Engineer: The target is the regulatory protein RecX from Lucifera butyrica, possibly just one domain of it; RecX proteins are known for regulating the recombinase RecA. The binder is a small designed protein of 89 residues.
Target sequence: MPLNEQDVFQLALTMLSRRSCSEAEVALQLKRKNVDGATVMAVISRLREYGYLNDAALCDLLLHKYSTSKKYGIRAIVDKLKRRGLPGPVIQNVINSFDYAGELKKAQNLIQKYITAKPVSNYEIQTKVARFLYTKGFSQHTINAILEELPSAGQE
Starting binder, our first template: MPRKLRKTLKNLRLTAEFDRFGDLALFITDRRGRPPQPQIFTLSGNQLEGTREEAIASVARRYRLSPEEVAELSEVFDEAAEMARARAA

Computed backbone of the complex, before any changes:
């Protein structure tokens, strides 16, 4: 049975009372409940107009939340934002304003056990550090900066 | 499991592999373990540090590649780009 637009609007408000959602997340849930596309778009527009949906504000909130991790870099954060249905232009703003100095400091702290546990003069260790940071989603800038900071790459 | 690329060029080892975020990285290391330091280039998603052409020029300068070696390096970047496109398909 099709819901009227007001019923759909109220359903979406109930979803949002349970957790913050992107426009795409709400749209997907409404489609899963067999709401037609025109009604979905109308409800999303009203929710946006009234301030119940704001992808930019959600993205800022999630950026701050995900940036508190000591274990991963910007590529992992971007992946998490994409999985939350945030649009490319909004995510691009995150990349344009991201604190890469903070990312570098995070990477420096994270690799400290490699430095203290094994000689950093071994070229194989530097390759393993690069791969480890890559797997954790650190930017190419940060990884290459870390490798330049490691002493004695050619001292074997 | 994502496909890997492995090539040898001069004294360099070039490997490309995907991570779980869907980005492809091209790792460039000296097989002898000597300077200059290893480099990594991300070939998909949001590339934050220039273009493919700038990356190739940087590697060529850093490892003193001949024009023939630069052409081979360019082919490796092309193969890596093809891997990235095939994954998106």
């Amino acid at each position: 049975m099709p819901l009227n637009e007001q019923d759909v609007f109220q359903l979406a408000l109930t979803m949002l009372s349970r957790r913050s959602c992107s426009e795409a997340e709400v749209a997907l849930q409404l489609k899963r409940k067999n709401v037609d596309g025109a009604t979905v778009m109308a409800v999303i527009s009203r929710l946006r107009e009234y301030g119940y949906l704001n992808d930019a504000a959600l993205c800022d909130l999630l950026l701050h939340k995900y940036s508190t991790s000591k274990k991963y870099g910007i590529r992992a954060i971007v992946d998490k934002l994409k999985r939350r249905g945030l649009p490319g232009p909004v995510i691009q703003n995150v990349i344009n304003s991201f604190d890469y100095a903070g990312e570098l400091k995070k990477a420096q702290n994270l690799i400290q056990k490699y430095i203290t546990a094994k000689p950093v003069s071994n070229y194989e260790i530097q390759t393993k550090v690069a791969r480890f940071l890559y797997t954790k989603g650190f930017s190419q800038h940060t990884i290459n900066a870390i490798l330049e900071e490691l002493p004695s790459a050619g001292q074997e | 499991m994502p496909r890997k690329l492995r090539k040898t060029l001069k004294n360099l080892r070039l490997t490309a592999e995907f991570d779980r975020f869907g980005d492809l990285a091209l790792f460039i290391t000296d097989r002898r373990g000597r300077p200059p330091q290893p480099q990594i280039f991300t070939l998909s998603g949001n590339q934050l540090e220039g273009t493919r052409e700038e990356a190739i020029a940087s590697v060529a300068r850093r490892y003193r590649l001949s024009p023939e070696e630069v052409a081979e390096l360019s082919e490796v970047f092309d193969e890596a780009a093809e891997m990235a496109r095939a994954r998106a398909a």
What does the site look like?

Analyst: It is mostly helical, with a loop at G137 to S139 and another at L150 to A153. Y134 sits centrally among basic residues, R75 and R131. Farther along are nonpolar I143 and L147, an acid, E148, and another aromatic, Y123. The binder covers this with strands 2 to 4, the loops between them, and its first helix. Every structure and every verdict here is computed; nobody has measured binding.

Engineer: First variant: D to Y at position 30, on strand 3, where D30 packs against the target's Y123. Quick sanity check: gain, loss, or wash?

Analyst: Wash, by prediction, so the template stays. Y30 hardly meets Y123, while P35 and Q37 on the binder pick up contacts with S152 and L150. An aromatic next to an aromatic could have stacked, but the model shows little of that.

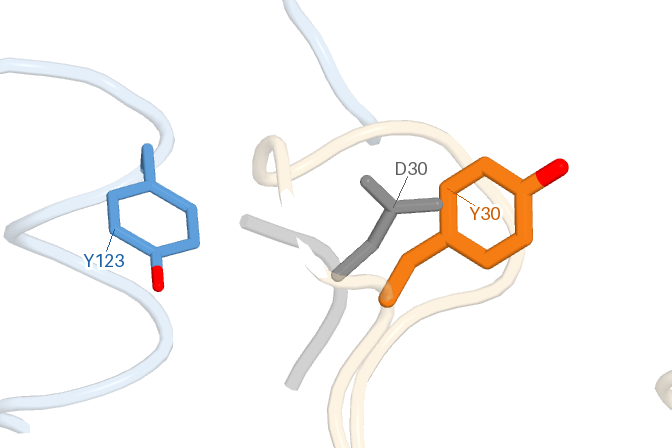
D30Y on the binder, with the old side chain in gray, the new one in orange and the target's Y123 in blue. Only one of the repeated predictions is pictured each time, with dashes for its possible hydrogen bonds; only those that persist from model to model count as bonds in the text.

Engineer: Next, D to L at position 23, also on strand 3. D23 forms a salt bridge with the target's R75. Would that mutation hurt how this binder sticks to the target?

Analyst: Yes, it's predicted to hurt, and the template is unchanged. The model no longer settles on a docked position it trusts, so there are no new contacts to read. Leucine has no charge to offer R75, which probably matters.

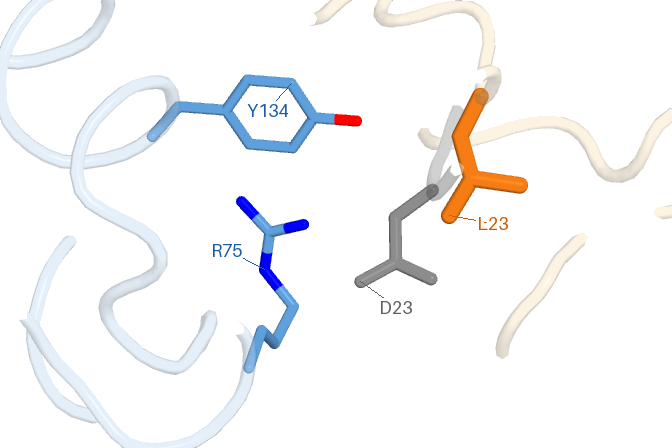
D23L on the binder, with the target's R75 and Y134.

Engineer: R to F at position 20, in the loop between strands 2 and 3. R20 only grazes the target's T135. Is this mutation expected to increase the affinity of the binder for the target?

Analyst: No; a decrease is expected, and R20 stays in the template. Again the predicted docking is too uncertain to interpret. R20 made so little contact that the interface doesn't explain the loss.

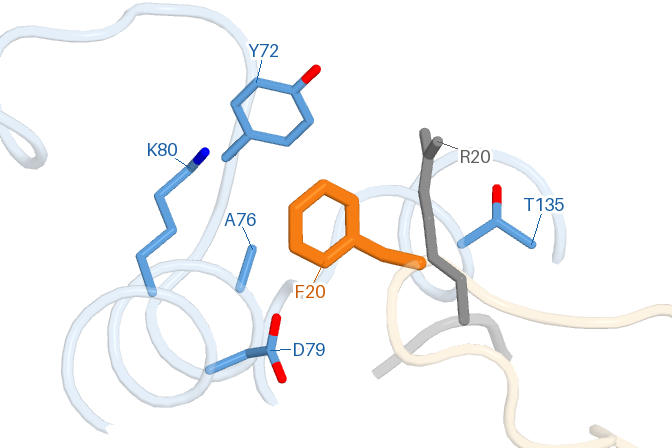
R20F on the binder, with the target's Y72, A76, D79, K80 and T135.

Engineer: F to E at position 27, on strand 3. F27 packs on R131 and Y134 of the target. Would that tighten or loosen the grip?

Analyst: Neither, likely, according to the prediction; the template keeps F27. E27 forms a salt bridge with R131, but the binder shifts, E17 gives up its own bridge to R131, and I40 leaves I143. Elsewhere, T42 reaches R75, R61 pairs with E148 and R62 hydrogen-bonds to Q126. An acid suits R131, but here the gains and losses may roughly cancel.

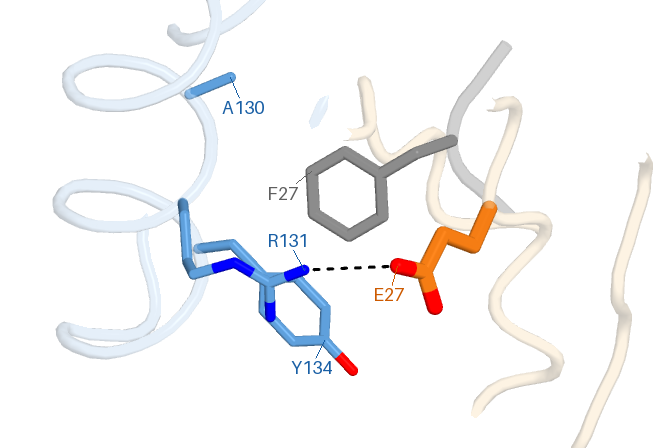
F27E on the binder, with the target's A130, R131 and Y134.

Engineer: Back to position 23, with D to K this time. The template's D23 still pairs with R75. Quick sanity check: gain, loss, or wash?

Analyst: Loss, the predictions say, and the template stands. No dependable docked position comes out. Lysine would bring a positive charge toward a positive R75, so repulsion is a reasonable inference.

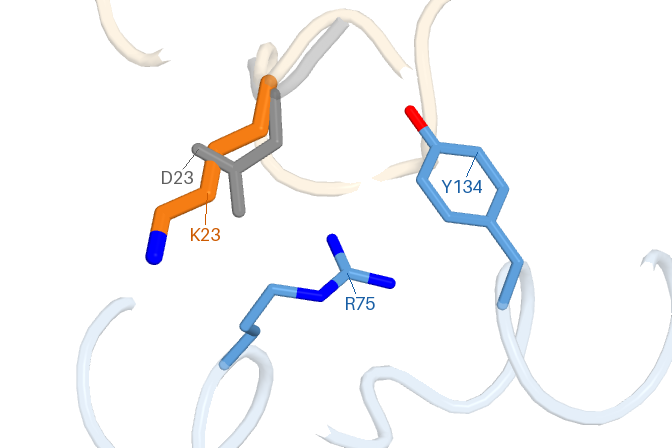
D23K, the variant laid onto the earlier design's pose, with the target's R75 and Y134.

Engineer: And D to R at the same position, replacing that same salt bridge with R75? Would it hurt how the binder sticks to the target?

Analyst: Yes, it's predicted to hurt, so D23 remains. The model can't place this variant with confidence either. Arginine has the same charge problem as lysine, and its extra length evidently offers no rescue.

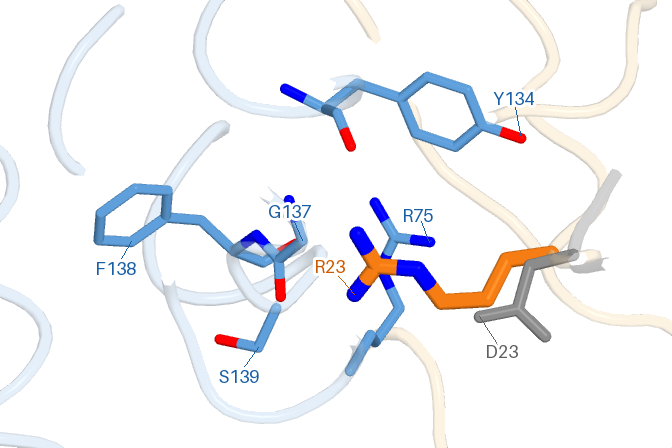
D23R, the variant laid onto the earlier design's pose, with the target's R75, Y134, G137, F138 and S139.

Engineer: Two residues along strand 3, A to L at position 25. A25 packs on the target's Y134. Is an increase in affinity expected?

Analyst: No; a decrease is expected, and the template is still the starting design. The predicted complex loses its definition. Leucine is nonpolar like alanine but much bulkier, so lack of room beside Y134 is the likely problem.

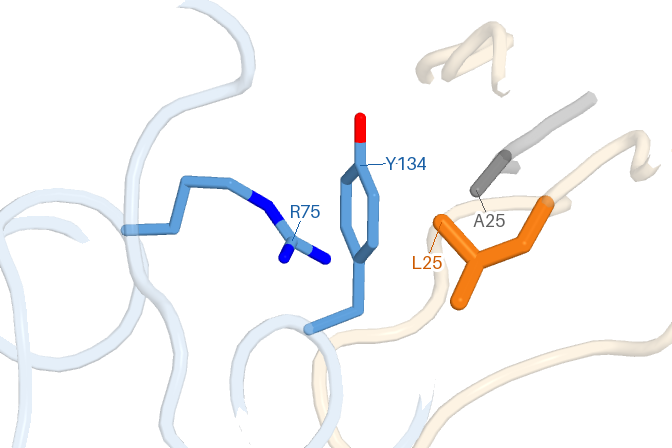
A25L on the binder, with the target's R75 and Y134.

Engineer: I to K at position 40, on strand 4. I40 packs on Y134 and I143, and its backbone hydrogen-bonds to N144. Would the mutation tighten or loosen the grip on the target?

Analyst: Loosen it, by prediction; I40 stays. The model finds no docked arrangement it can stand behind. A charged lysine is probably a poor replacement for a greasy side chain resting on Y134 and I143.

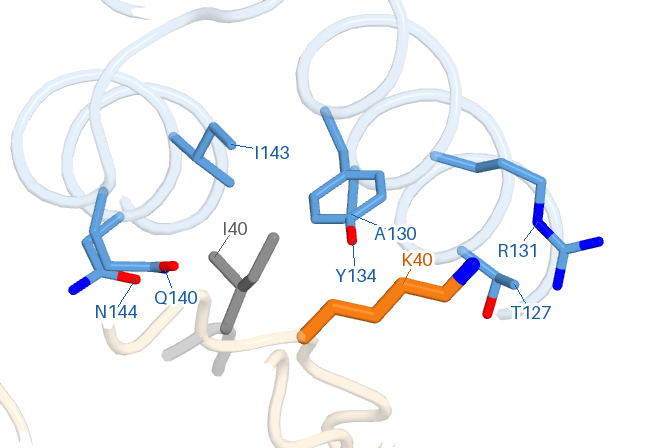
I40K on the binder, with the target's T127, A130, R131, Y134, Q140, I143 and N144.

Engineer: Position 27 again, now F to Q, with F27 still packed on R131 and Y134. Quick sanity check: gain, loss, or wash?

Analyst: Wash, as modelled, and no change to the template. Q27 has only a faint touch on R131. The binder shifts again, losing E17's bridge to R131 and I40's packing on I143, while Q37 reaches T127, T42 reaches R75 and R61 pairs with E148. Those new contacts may offset what the smaller, polar side chain gives up.

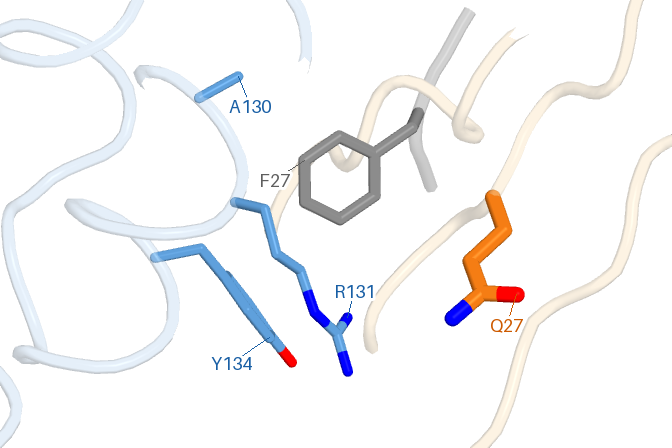
F27Q on the binder, with the target's A130, R131 and Y134.

Engineer: P to G at position 35, in the loop between strands 3 and 4. P35 has no steady contact with the target. Would that mutation hurt how this binder sticks?

Analyst: No, it should help, actually, and the predicted gain is large. G35 forms a backbone-to-backbone hydrogen bond with A153, and Q37's side chain hydrogen-bonds to the backbone of L150. Glycine is far more flexible than proline, which may let the loop settle against the target. The variant with G35 becomes the new template.

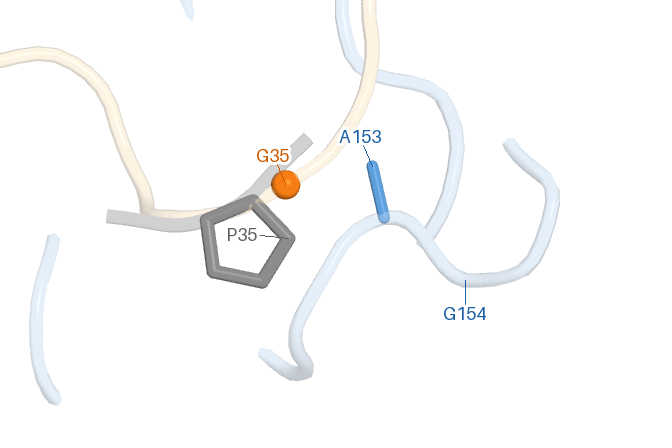
P35G on the binder, with the target's A153 and G154.

Engineer: On that template, R to Q at position 62, on the first helix. R62 makes a salt bridge with E148 of the target. Is this expected to increase the affinity?

Analyst: No; a decrease is expected, so the template keeps R62. Q62 has no steady contact with the target. Hydrogen bonds from G35 to A153, Q37 to L150 and I40 to N144 disappear too. Glutamine is polar but uncharged, so it can't replace the salt bridge, the likeliest root of the loss.

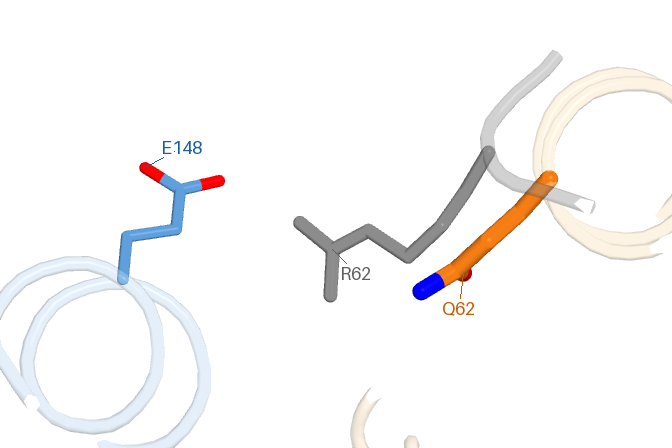
R62Q on the binder, with the target's E148.

Engineer: T to I at position 42, on strand 4. T42's backbone hydrogen-bonds to Q140. Would the mutation tighten or loosen the grip on the target?

Analyst: Tighten it, with a plain gain predicted. I42 keeps the backbone bond to Q140 and adds packing on R75, Y134 and Q140. The backbones of E17 and D19 now bond to Y134, and that of E49 to Q140, though D19 loses a side-chain hydrogen bond to Y134. The larger nonpolar side chain probably helps by covering more of Y134. This variant, with G35 and I42, is the new template.

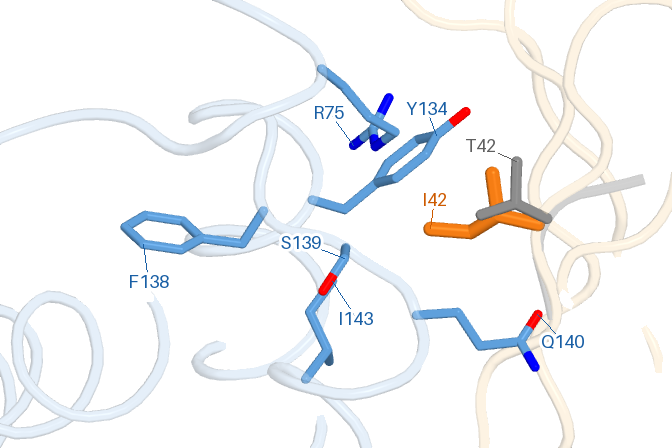
T42I on the binder, with the target's R75, Y134, F138, S139, Q140 and I143.

Engineer: Then what about I to R at position 42? I42 now packs on R75, Y134 and Q140 and keeps its backbone bond to Q140. Quick sanity check: gain, loss, or wash?

Analyst: Loss, and a large one by prediction; I42 stays. R42 places a positive charge close to R75, and that repulsion is the likely cause. Backbone hydrogen bonds to Y134 from E17, D23 and A25 vanish, while I40 gains only some packing on A130.

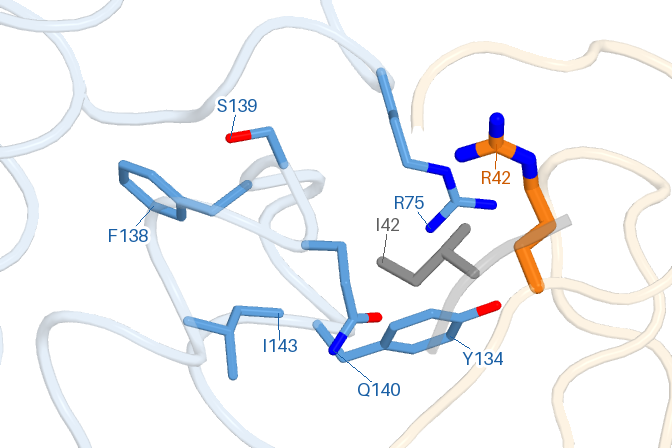
I42R on the binder, with the target's R75, Y134, F138, S139, Q140 and I143.

Engineer: D to P at position 30. In this template D30 packs on Y123 and bonds to it through its backbone. Would the mutation hurt how this binder sticks to the target?

Analyst: No, likely no real effect, by prediction; the template holds. P30 has no steady contact, and P38 also leaves Y123, but Q37 now packs on P151 and S152. Those contacts may compensate, suggesting that the edge near Y123 is forgiving.

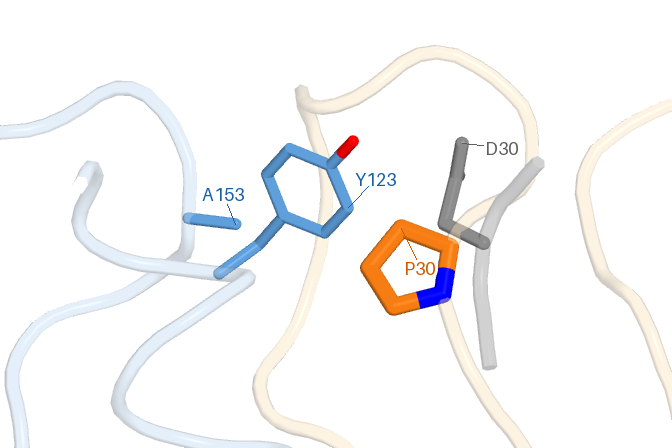
D30P on the binder, with the target's Y123 and A153.

Engineer: F to V at position 27, where F27 now packs on A130, R131 and Y134. Is an increase in affinity expected?

Analyst: No; no change is expected, and F27 stays in the template. V27 is too small to keep steady contact. E17 loses its salt bridge with R131, and both E17 and D19 lose backbone bonds to Y134. On contacts alone this looks like a loss, so they don't explain the even result.

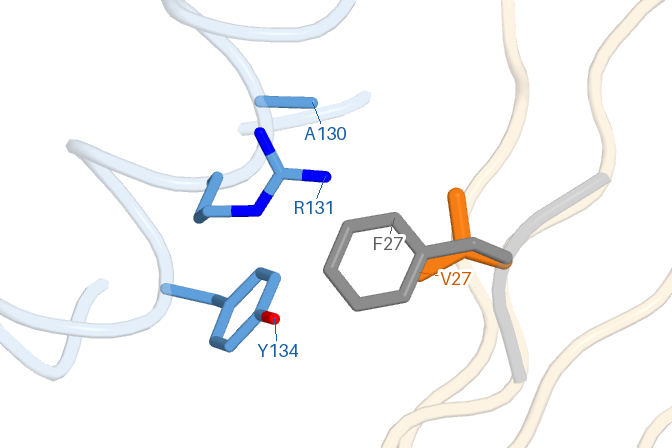
F27V on the binder, with the target's A130, R131 and Y134.

Engineer: R to Y at position 62, where R62 pairs with E148. Would this tighten or loosen the grip on the target?

Analyst: Loosen it, by a wide margin in the predictions; the template is unchanged. Y62 has no steady contact with the target. D19's backbone bond to Y134, D30's packing on Y123 and G35's bond to A153 go as well. Tyrosine carries no positive charge for E148, which fits the loss.

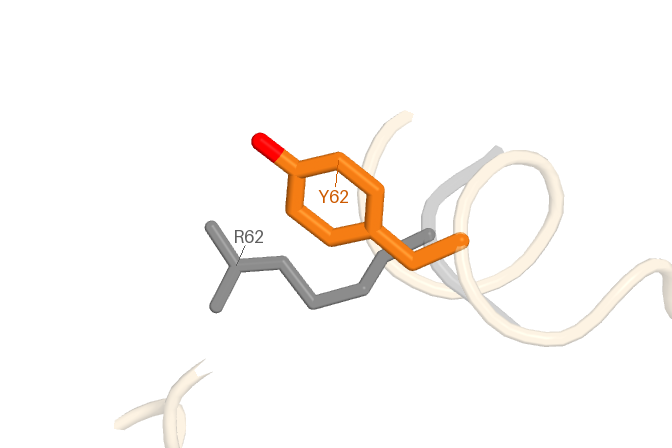
R62Y, the old binder laid onto the new pose, with no target residue close enough to be drawn.

Engineer: Last, F to Y at position 21, in the loop after strand 2. F21 packs on R75, A76, D79 and G137. Quick sanity check: gain, loss, or wash?

Analyst: Wash, the model suggests, so the template keeps F21. Y21 still packs on A76 and D79 but no longer on R75 or G137. The two side chains are both aromatic and similar in size, which may be why little changes.

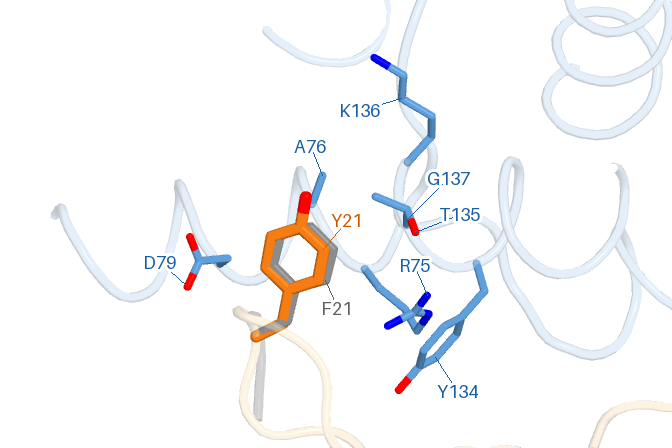
F21Y on the binder, with the target's R75, A76, D79, Y134, T135, K136 and G137.

Engineer: So which design finishes on top?

Analyst: The one with both P to G at position 35 and T to I at position 42. It is predicted to be far better than the starting design, with a confidently modelled interface.
Final binder sequence: MPRKLRKTLKNLRLTAEFDRFGDLALFITDRRGRGPQPQIFILSGNQLEGTREEAIASVARRYRLSPEEVAELSEVFDEAAEMARARAA

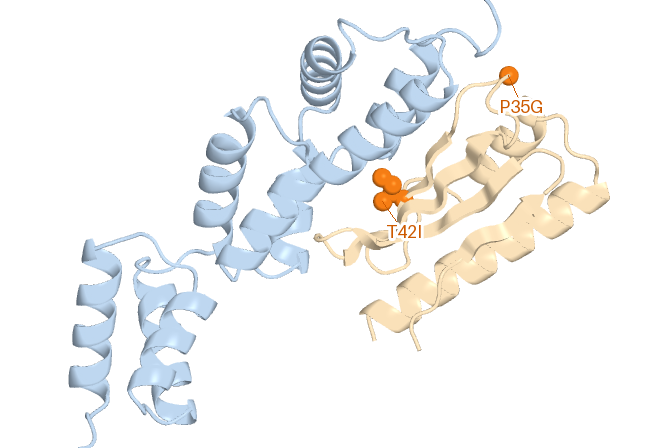
The whole final complex, target in pale blue and binder in pale orange, with the side chains that differ from the start as orange spheres.

Engineer: What does this target want from a binder?

Analyst: The predictions favor matching charge first. Keep an acid at position 23 facing R75, since leucine, lysine and arginine all lose there. Keep arginine at 62 facing E148; glutamine and tyrosine both fail. E17 and D19 also pair with R131 and R75, but neither was varied.

Around Y134, they favor nonpolar side chains of the right size: isoleucine at 42, isoleucine rather than lysine at 40, and small alanine rather than leucine at 25. Avoid adding positive charge near R75.

In the loop facing A153, glycine at 35 is strongly preferred to proline. Positions 27 and 30 tolerate quite different side chains, and 21 accepts tyrosine for phenylalanine, so none of those changes is expected to buy much. Leave R20 alone, at least as far as phenylalanine goes, though the reason there remains unclear.